Side-chain replacements in a nanobody designed against bacterial ribosome-binding factor A

The target, ribosome-binding factor A: MNTRVSKIKKSQKESLLRKEISELLQEASLDNPQLQGLSASRVELSADKGIAHIFFFLPEGEGFFEKKLEFLKLFKPSLRKALANRIPGRYVPQLIFRYDNQLEKQIKIESLLDEVKKDFKDDES

The starting nanobody, numbered sequentially like the target: QVQLVESGGGLVQPGGSLRLSCAASGFISGNVALGWFRQDPGKEREFVAALIVAVNYAAYADSVKGRFTISRDNAKNTLYLQMNNPKPEDTAVYYCARSDSLLRISKVETYDYWGQGTQVTVSS

Computed backbone of the complex, before any changes:
């Protein structure tokens, strides 16, 4: 088995799941305001592709995401049903919703670097 | 087998009130949406209100917000629509509906189970 081809196919499915889940949640937010602002930042499939970890980032932080999580979990069956018509193949993975701590840390580091650059520019004049 | 039967329709004066009931048979889990839609002759059904059962979350069409209230009696397996301050434009056949999908609860095509309807007439 060529593992490089398997990794490419897994990455392509992760990207498709991220896109489709984000679109479905955006549509659901038209009727469900508690879902507003929820968009998948990335998806990680398990090795057997039976589980999809769906990561979310919110500017309000992980605590605010956790307040939305129980409401979001109600939508798992609805999301899986809709995904069956939107992704190729016979199997729709189980969904686990997580907060994107990695993206949050990256945004904080980049924000700190921008503040340092701004301070240098102000000192030039 | 899911069956929905509406009742409580009739004639009401503007500014009065009327309560519609929808008796549901069969099992209803908390992970469903129950809704009210209405239809004038020759027009398509339009959204009035919906309830996500598990969390008692209600959504309303703009035209009825503040006047109509959707609710449910879990013990009786009954959905209600309380119509306060009805207007002549609220005259329609009202339908109770159920969807096992929560994604677009305001859309007619989301709902799989429908009642037969009850007429509401608001006199001018």
């Amino acid at each position: 088995m060529n593992t490089r081809v398997s990794k490419i196919k897994k990455s392509q499915k992760e990207s498709l799941l991220r896109k489709e889940i984000s679109e479905l949640l955006q549509e659901a937010s038209l009727d469900n305001p508690q879902l507003q602002g929820l968009s998948a930042s990335r998806v990680e499939l398990s090795a057997d592709k039976g589980i999809a970890h769906i990561f979310f980032f919110l500017p309000e932080g992980e605590g605010f995401f956790e307040k939305k999580l129980e409401f979001l979990k109600l939508f798992k069956p609805s999301l899986r049903k809709a995904l069956a018509n939107r992704i190729p193949g016979r199997y729709v993975p189980q969904l686990i919703f997580r907060y994107d701590n990695q993206l949050e840390k990256q945004i904080k580091i980049e924000s700190l670097l921008d503040e340092v650059k701004k301070d240098f520019k102000d000192d030039e004049s | 087998q899911v069956q929905l039967v509406e009742s409580g329709g009739g004639l009401v004066q503007p500014g009065g009130s009327l309560r519609l009931s929808c008796a549901a048979s069969g099992f209803i889990s908390g992970n469903v949406a129950l809704g009210w839609f209405r239809q004038d002759p020759g027009k398509e059904r339009e959204f009035v209100a919906a309830l996500i059962v598990a969390v008692n979350y209600a959504a309303y069409a703009d035209s009825v917000k503040g006047r109509f209230t959707i609710s449910r009696d879990n013990a009786k397996n009954t959905l209600y629509l309380q119509m306060n301050n009805p207007k002549p434009e609220d005259t329609a056949v009202y339908y109770c509906a159920r969807s096992d999908s929560l994604l677009r609860i305001s859309k007619v095509e989301t709902y799989d189970y429908w009642g037969q309807g009850t007429q509401v007439t608001v006199s001018s």

All structures and binding outcomes described here come from computation, and none has been measured.

(1) The first mutant combines Ile28Thr in the binder's CDR1 with Ser101Thr in its CDR3. Ile28 has no lasting contact with the target, and Ser101 only grazes the target's Ser78. After these replacements, the binder is predicted to bind more tightly. Thr28 remains out of contact, while Thr101 forms a hydrogen bond to Ser78. Threonine's branch may help to orient the hydroxyl group, although neither replacement is tested alone. The mutant becomes the reference, the best design so far, on which the next is built.

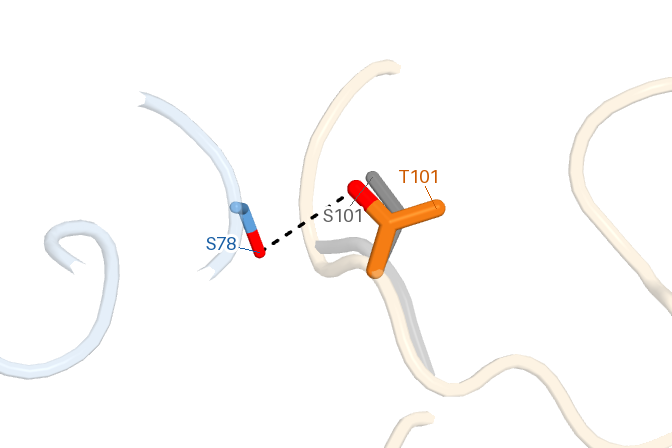
Ser101Thr beside the target's Ser78, with the old side chain in gray, the new one in orange and target residues in blue. In every panel, a dashed line is a polar contact in that particular model; some don't hold up in repeat predictions, and the text doesn't count them.

(2) Ser106Lys alters a CDR3 residue that hydrogen-bonds to the target's Asp31 through both backbone and side chain. Against the reference, the mutant's computed binding is worse. Lysine keeps the backbone bond but merely rests against Asp31, and the binder's Ile105 stops packing there. A short hydroxyl probably suits this carboxylate better than a long, flexible cation. Ser106 is retained.

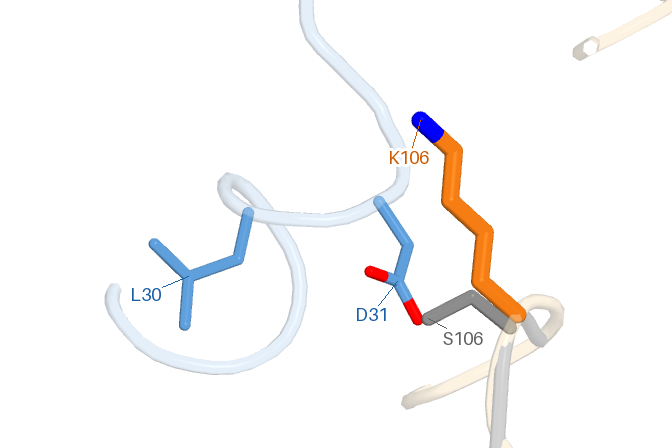
Ser106Lys with the target's Leu30 and Asp31.

(3) Asn31Arg in CDR1 is paired with Leu102Trp in CDR3. The binder's Asn31 brushes the target's Leu74 and Pro77, while Leu102 packs against Leu74 and Phe75 and makes a backbone hydrogen bond to Ser78. The computed result is much weaker binding, with no reliable placement on the target. Tryptophan may be too large for the leucine's site, but arginine could also be responsible. Neither is kept.

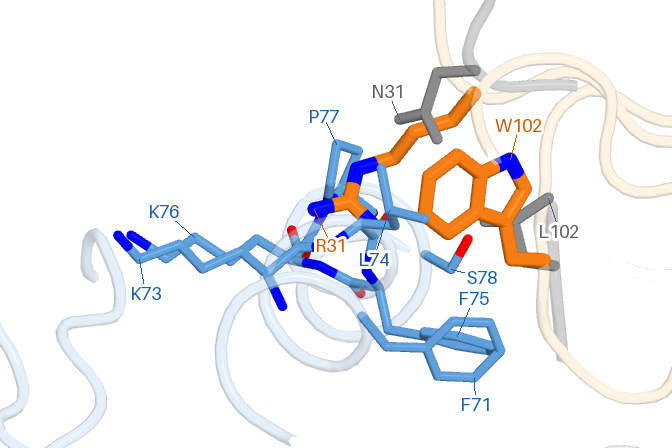
Leu102Trp and Asn31Arg, superimposed on the reference pose, near the target's Phe71 and the stretch from Lys73 to Ser78.

(4) Tyr57Ala removes a CDR2 ring that lies against the target's Phe71. In the model, this replacement seems to help binding. Alanine still reaches Phe71, so the ring appears dispensable. The contacts do not explain the gain, since the binder's Arg104 also loses its packing on the target's Leu30 and its salt bridge to Asp31. This mutant is the new reference.

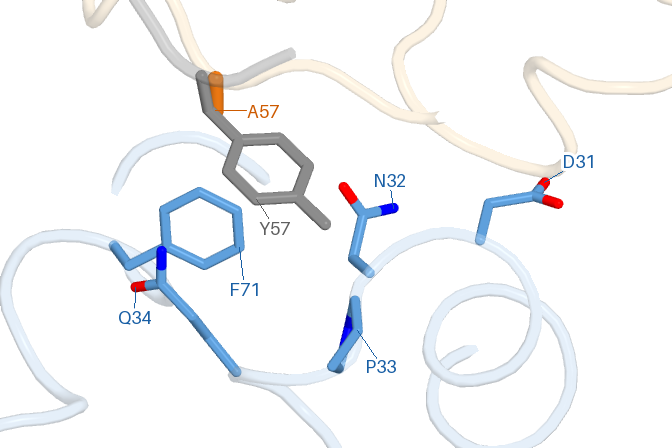
Tyr57Ala among the target's Asp31, Asn32, Pro33, Gln34 and Phe71.

(5) Asp100Leu, Thr101Lys and Arg104Tyr change CDR3 together. Asp100 lies at the edge of the target's Ser78, Thr101 hydrogen-bonds to that serine, and Arg104 packs against the target's Glu27. Relative to the reference, the predicted interaction is far weaker, and no dependable pose emerges. Losing a hydroxyl beside Ser78 or a positive charge beside an acidic surface could each be costly, but the effects cannot be separated. All three are discarded.

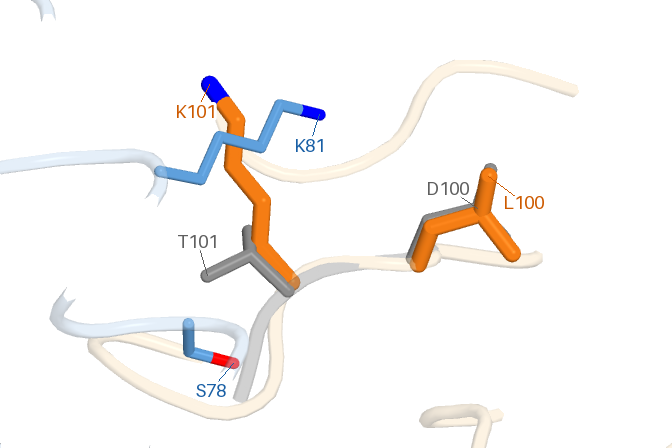
Asp100Leu and Thr101Lys, superimposed on the reference pose, with the target's Ser78 and Lys81.

(6) Lys107Leu replaces a CDR3 residue that has no steady partner on the target. The replacement is predicted to be about neutral for affinity. Leucine finds no partner either, which probably explains the tolerance. Elsewhere in the binder, Arg104 regains Leu30 and Asp31, while Ala57 leaves the target's Phe71 and Leu103 leaves its Leu79. The reference stands.

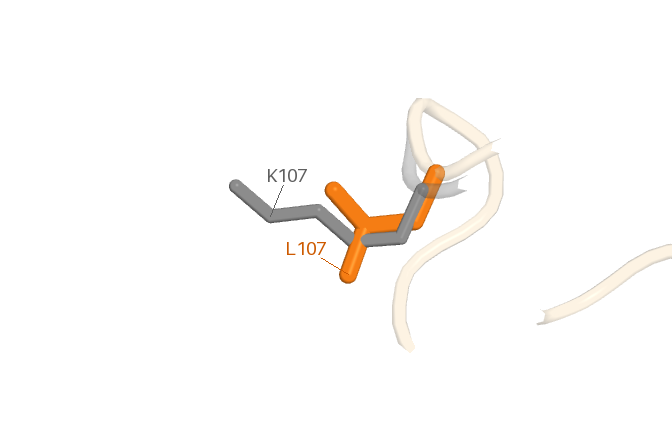
Lys107Leu, with no target residue near enough to draw.

(7) This mutant carries Val55Ile and Ala59Pro in CDR2 and Ile105Met in CDR3. Val55 packs against the target's Phe71 and Leu74, Ala59 and Ile105 both lie against Asp31, and Ile105 also hydrogen-bonds to it through the backbone. After these changes, the binder is expected to bind more loosely. Ile55 preserves the valine's contacts, but Pro59 only skims Asp31 and Met105 keeps just the backbone bond. The binder's Leu103 loses Phe75 and Leu79, although its Asn31 gains Pro77. Poorer packing is a plausible cause, with no single replacement identifiable as the source. None is carried forward.

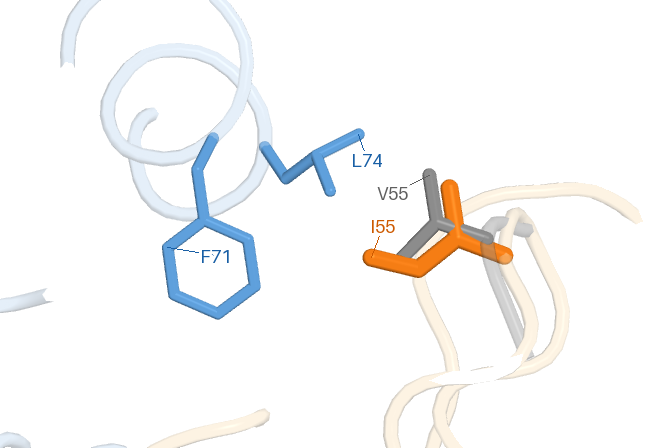
Val55Ile with the target's Phe71 and Leu74.

(8) Ser106Arg returns to the serine that is doubly hydrogen-bonded to the target's Asp31. The modelled binding is judged far worse than that of the reference. Arginine packs against Asp31 and forms a salt bridge, yet both of the serine's hydrogen bonds disappear. So do the backbone bond from the binder's Ile105 and the contact of its Ile52 with the target's Phe71. Taken with the lysine mutant, this suggests that a complementary charge cannot make up for the close fit of serine, which stays.

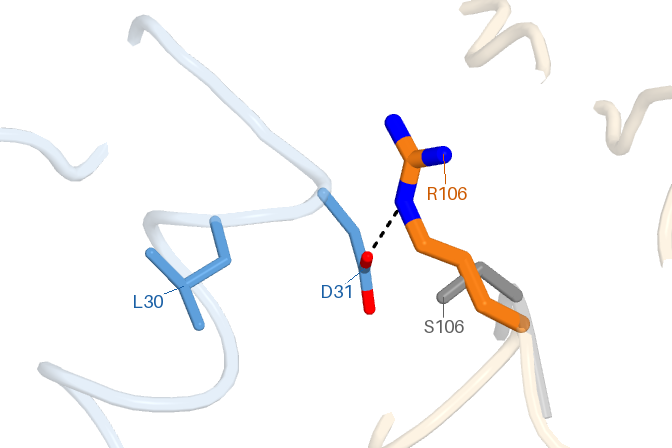
Ser106Arg with the target's Leu30 and Asp31.

(9) Leu103Thr shortens a CDR3 side chain that nestles against the target's Phe75, Ser78 and Leu79. The computation gives much weaker binding and no trustworthy pose. As the only change, this replacement marks position 103 as important. Threonine is probably too short and too polar to fill this largely hydrophobic site. Leucine is retained.

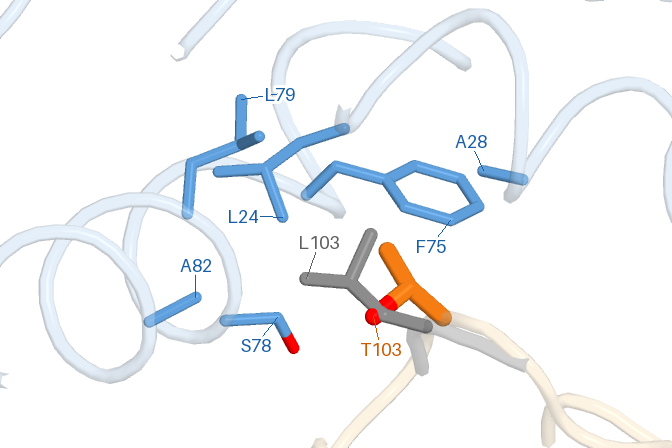
Leu103Thr, superimposed on the reference pose, among the target's Leu24, Ala28, Phe75, Ser78, Leu79 and Ala82.

(10) Thr110Tyr enlarges a CDR3 residue with no persistent target contact. The replacement seems to matter little for predicted binding. The ring likewise fails to engage the target. The binder's Arg104 recovers Leu30 and Asp31, while Ala57 loses Phe71 and Leu103 loses Phe75 and Leu79, shifts that may offset one another. The reference is unchanged.

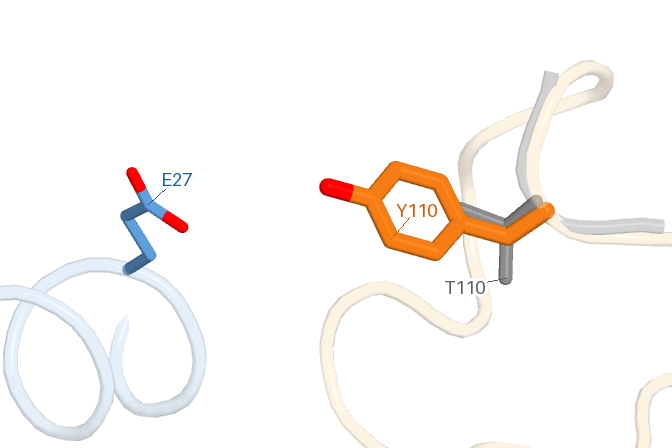
Thr110Tyr with the target's Glu27.

(11) Asn31Trp in CDR1 accompanies Ile105Arg in CDR3. In the reference, the binder's Asn31 hydrogen-bonds to the backbone of the target's Leu74, and Ile105 holds the target's Asp31 by packing and a backbone bond. The pair makes the modelled interaction far weaker, leaving the binder without a well-defined position. Both mutants with a bulky residue at binder position 31 fare badly, which may indicate limited room, but each carries a second replacement. The pair is dropped.

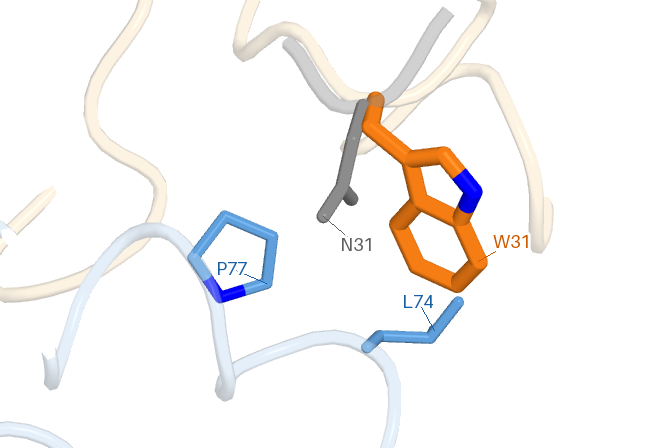
Asn31Trp, superimposed on the reference pose, with the target's Leu74 and Pro77.

(12) Ser29Phe and Leu34Met in CDR1 are combined with Asn56Gly in CDR2. None of the original residues contacts the target consistently. Together, the replacements enhance the predicted affinity. The new residues also stay clear of the target, but the binder's Asn31 now packs against Leu74, and Arg104 recovers Leu30 and its salt bridge to Asp31, while Leu103 loses Leu79. The effect is presumably indirect, perhaps through loop shape, and cannot be assigned to one replacement. All three enter the new reference.

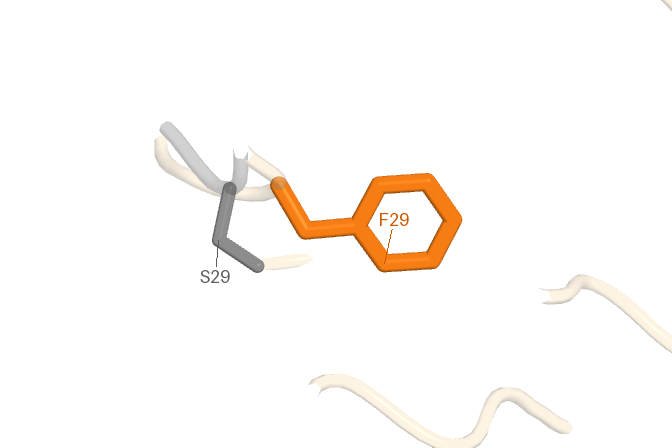
Ser29Phe, with no target residue within drawing range.

(13) Ala58Pro in CDR2 and Val108Arg in CDR3 replace two residues that do not regularly meet the target. With both in place, the binder is expected to bind about as before. Pro58 grazes the target's Asp31 and Arg108 finds no partner, so little is added to the interface. Neither is adopted.

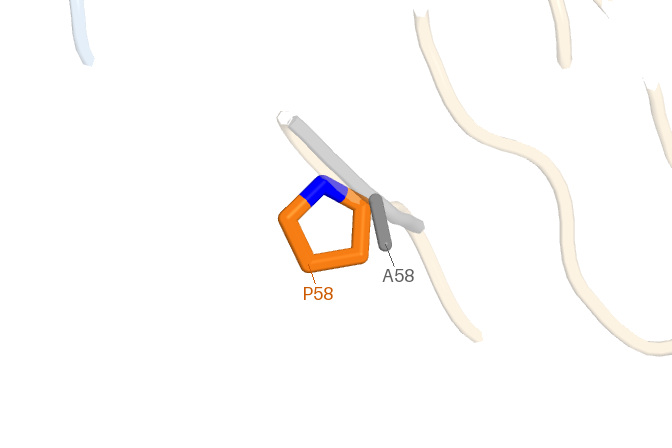
Ala58Pro in the double mutant, with no target residue close enough to show.

(14) Ala58Pro is next made alone, at the same non-contacting CDR2 position. Its computed binding is roughly equivalent to that of the reference. This time proline makes no steady contact, and the loop apparently tolerates its rigid backbone without benefiting. Alanine stays.

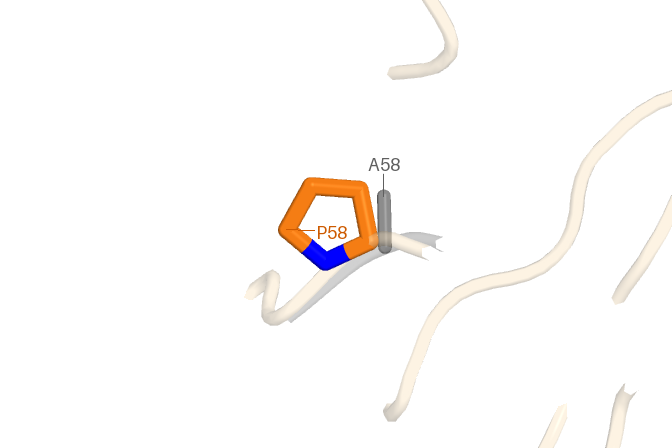
Ala58Pro alone, with no target residue near enough to draw.

(15) Val108Arg is also made alone, replacing a CDR3 valine that does not engage the target. The calculation shows essentially unaltered binding. Arginine remains unpaired, and a charge without a partner probably contributes little. The neutral result for the double mutant therefore does not appear to hide opposing effects. Valine stays.

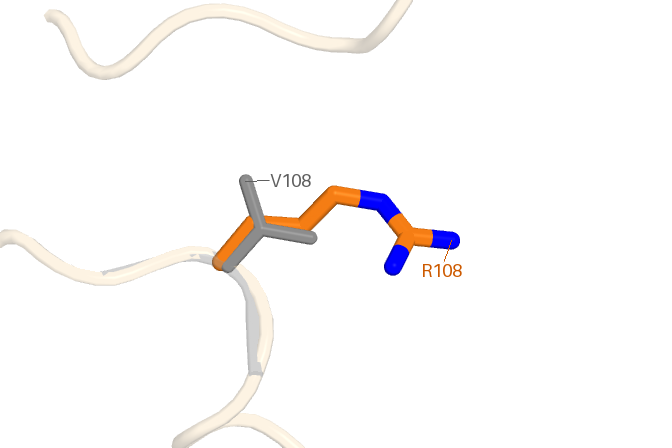
Val108Arg, with no target residue within drawing range.

(16) Ile52Asn and Val55Met in CDR2 are joined by the reversion Thr101Ser in CDR3. Ile52 packs against the target's Phe71 and Phe75, Val55 against Phe71 and Leu74, and Thr101 now only brushes Ser78. In the model, the combination seems to hurt binding greatly. Met55 and Ser101 keep their predecessors' contacts, but Asn52 merely skirts the target's Asn32 and Phe75, and the binder's Ala57 loses Phe71. New contacts from binder to target (Ala54 to Leu74, the Leu102 backbone to Asn32, and Leu103 to Ala28) do not compensate. A polar amide facing two aromatic rings is a likely cause, though it is not isolated. The reference stands.

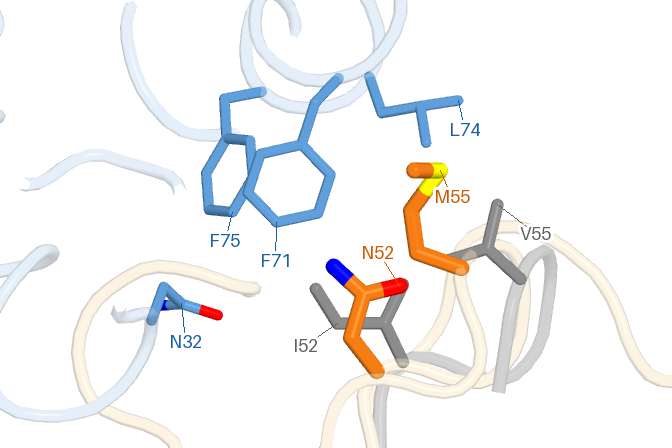
Val55Met and Ile52Asn with the target's Asn32, Phe71, Leu74 and Phe75.

(17) Ile52Trp enlarges the CDR2 side chain that rests on the target's Phe71 and Phe75. Relative to the reference, the predicted interaction is weaker. Tryptophan keeps both rings and also reaches the target's Asp31 and Asn32, but the binder's Ala57 no longer packs against Phe71, nor Ile105 against Asp31. The larger side chain may push its neighbors off the surface. Isoleucine is retained.

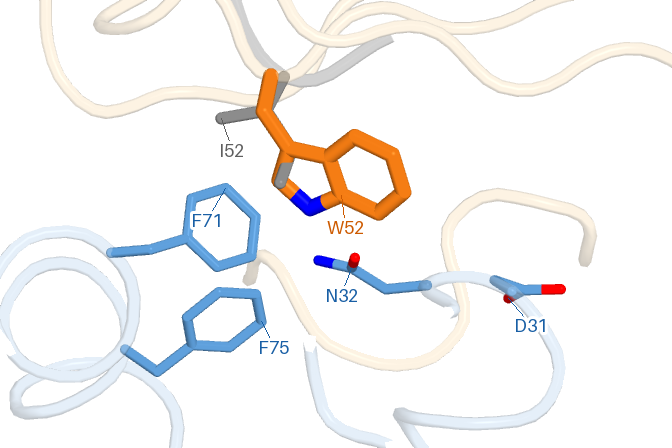
Ile52Trp with the target's Asp31, Asn32, Phe71 and Phe75.

(18) Val32Ile adds a methylene group to a CDR1 residue with no stable target contact. The replacement is computed to be approximately neutral for affinity. Isoleucine is equally uninvolved, as might be expected of so conservative a change, and is not adopted.

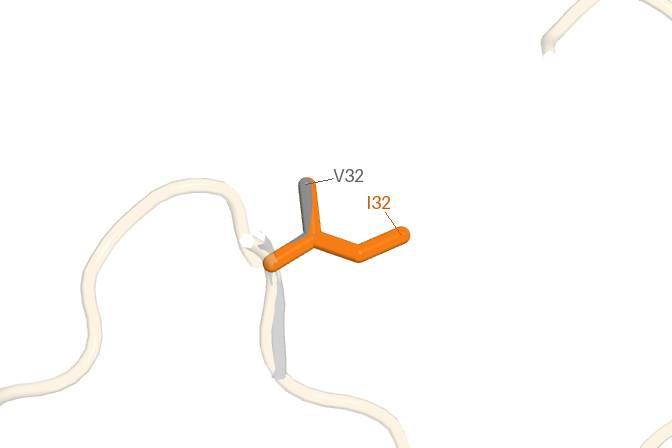
Val32Ile, with no target residue close enough to show.

The best design overall is mutant 12, which carries Ile28Thr, Ser29Phe, Leu34Met, Asn56Gly, Tyr57Ala and Ser101Thr. It is predicted to bind far better than the starting nanobody, and its interface is modelled with confidence.

Its sequence: QVQLVESGGGLVQPGGSLRLSCAASGFTFGNVAMGWFRQDPGKEREFVAALIVAVGAAAYADSVKGRFTISRDNAKNTLYLQMNNPKPEDTAVYYCARSDTLLRISKVETYDYWGQGTQVTVSS

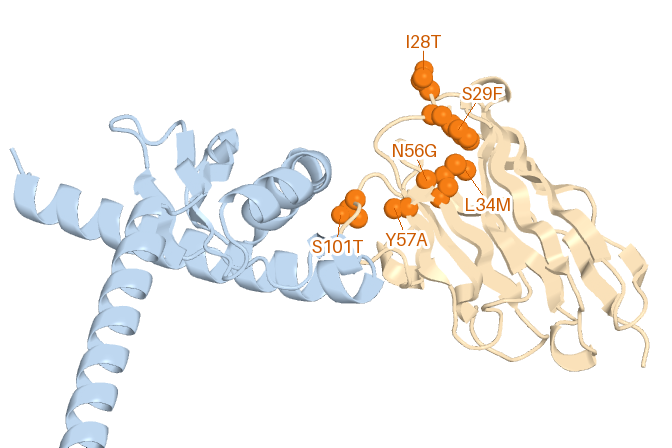
The final complex, with the target in pale blue, the binder in pale orange and the side chains that differ from the start as orange spheres.

The predictions favor a binder that covers two features of the target's helices. On the patch formed by Phe71, Leu74, Phe75 and Ser78, they favor medium-sized aliphatic side chains: the binder's Ile52, Val55, Leu102 and Leu103, with alanine sufficient at 57. The binder's Asn31 and the Leu102 backbone add hydrogen bonds to Leu74 and Ser78, respectively. Threonine at 101 belongs to a favored pair, although its own bond to Ser78 does not persist. At the acidic surface around the target's Glu27, Leu30 and Asp31, the favored arrangement is Arg104 for packing and a salt bridge, Ile105 for packing and a backbone bond, and a small hydroxyl-bearing Ser106 for two hydrogen bonds.

The predictions disfavor long cations at binder position 106, threonine at 103 and tryptophan at 52. Less certainly, because these occur only in combinations, they disfavor a polar residue at 52, bulky residues at 31 and 102, and the loss of Arg104 or Ile105. The replacements tried at 32, 58, 107, 108 and 110 make little computed difference, although changes outside the contact surface can help, as those at 29, 34 and 56 are predicted to do together.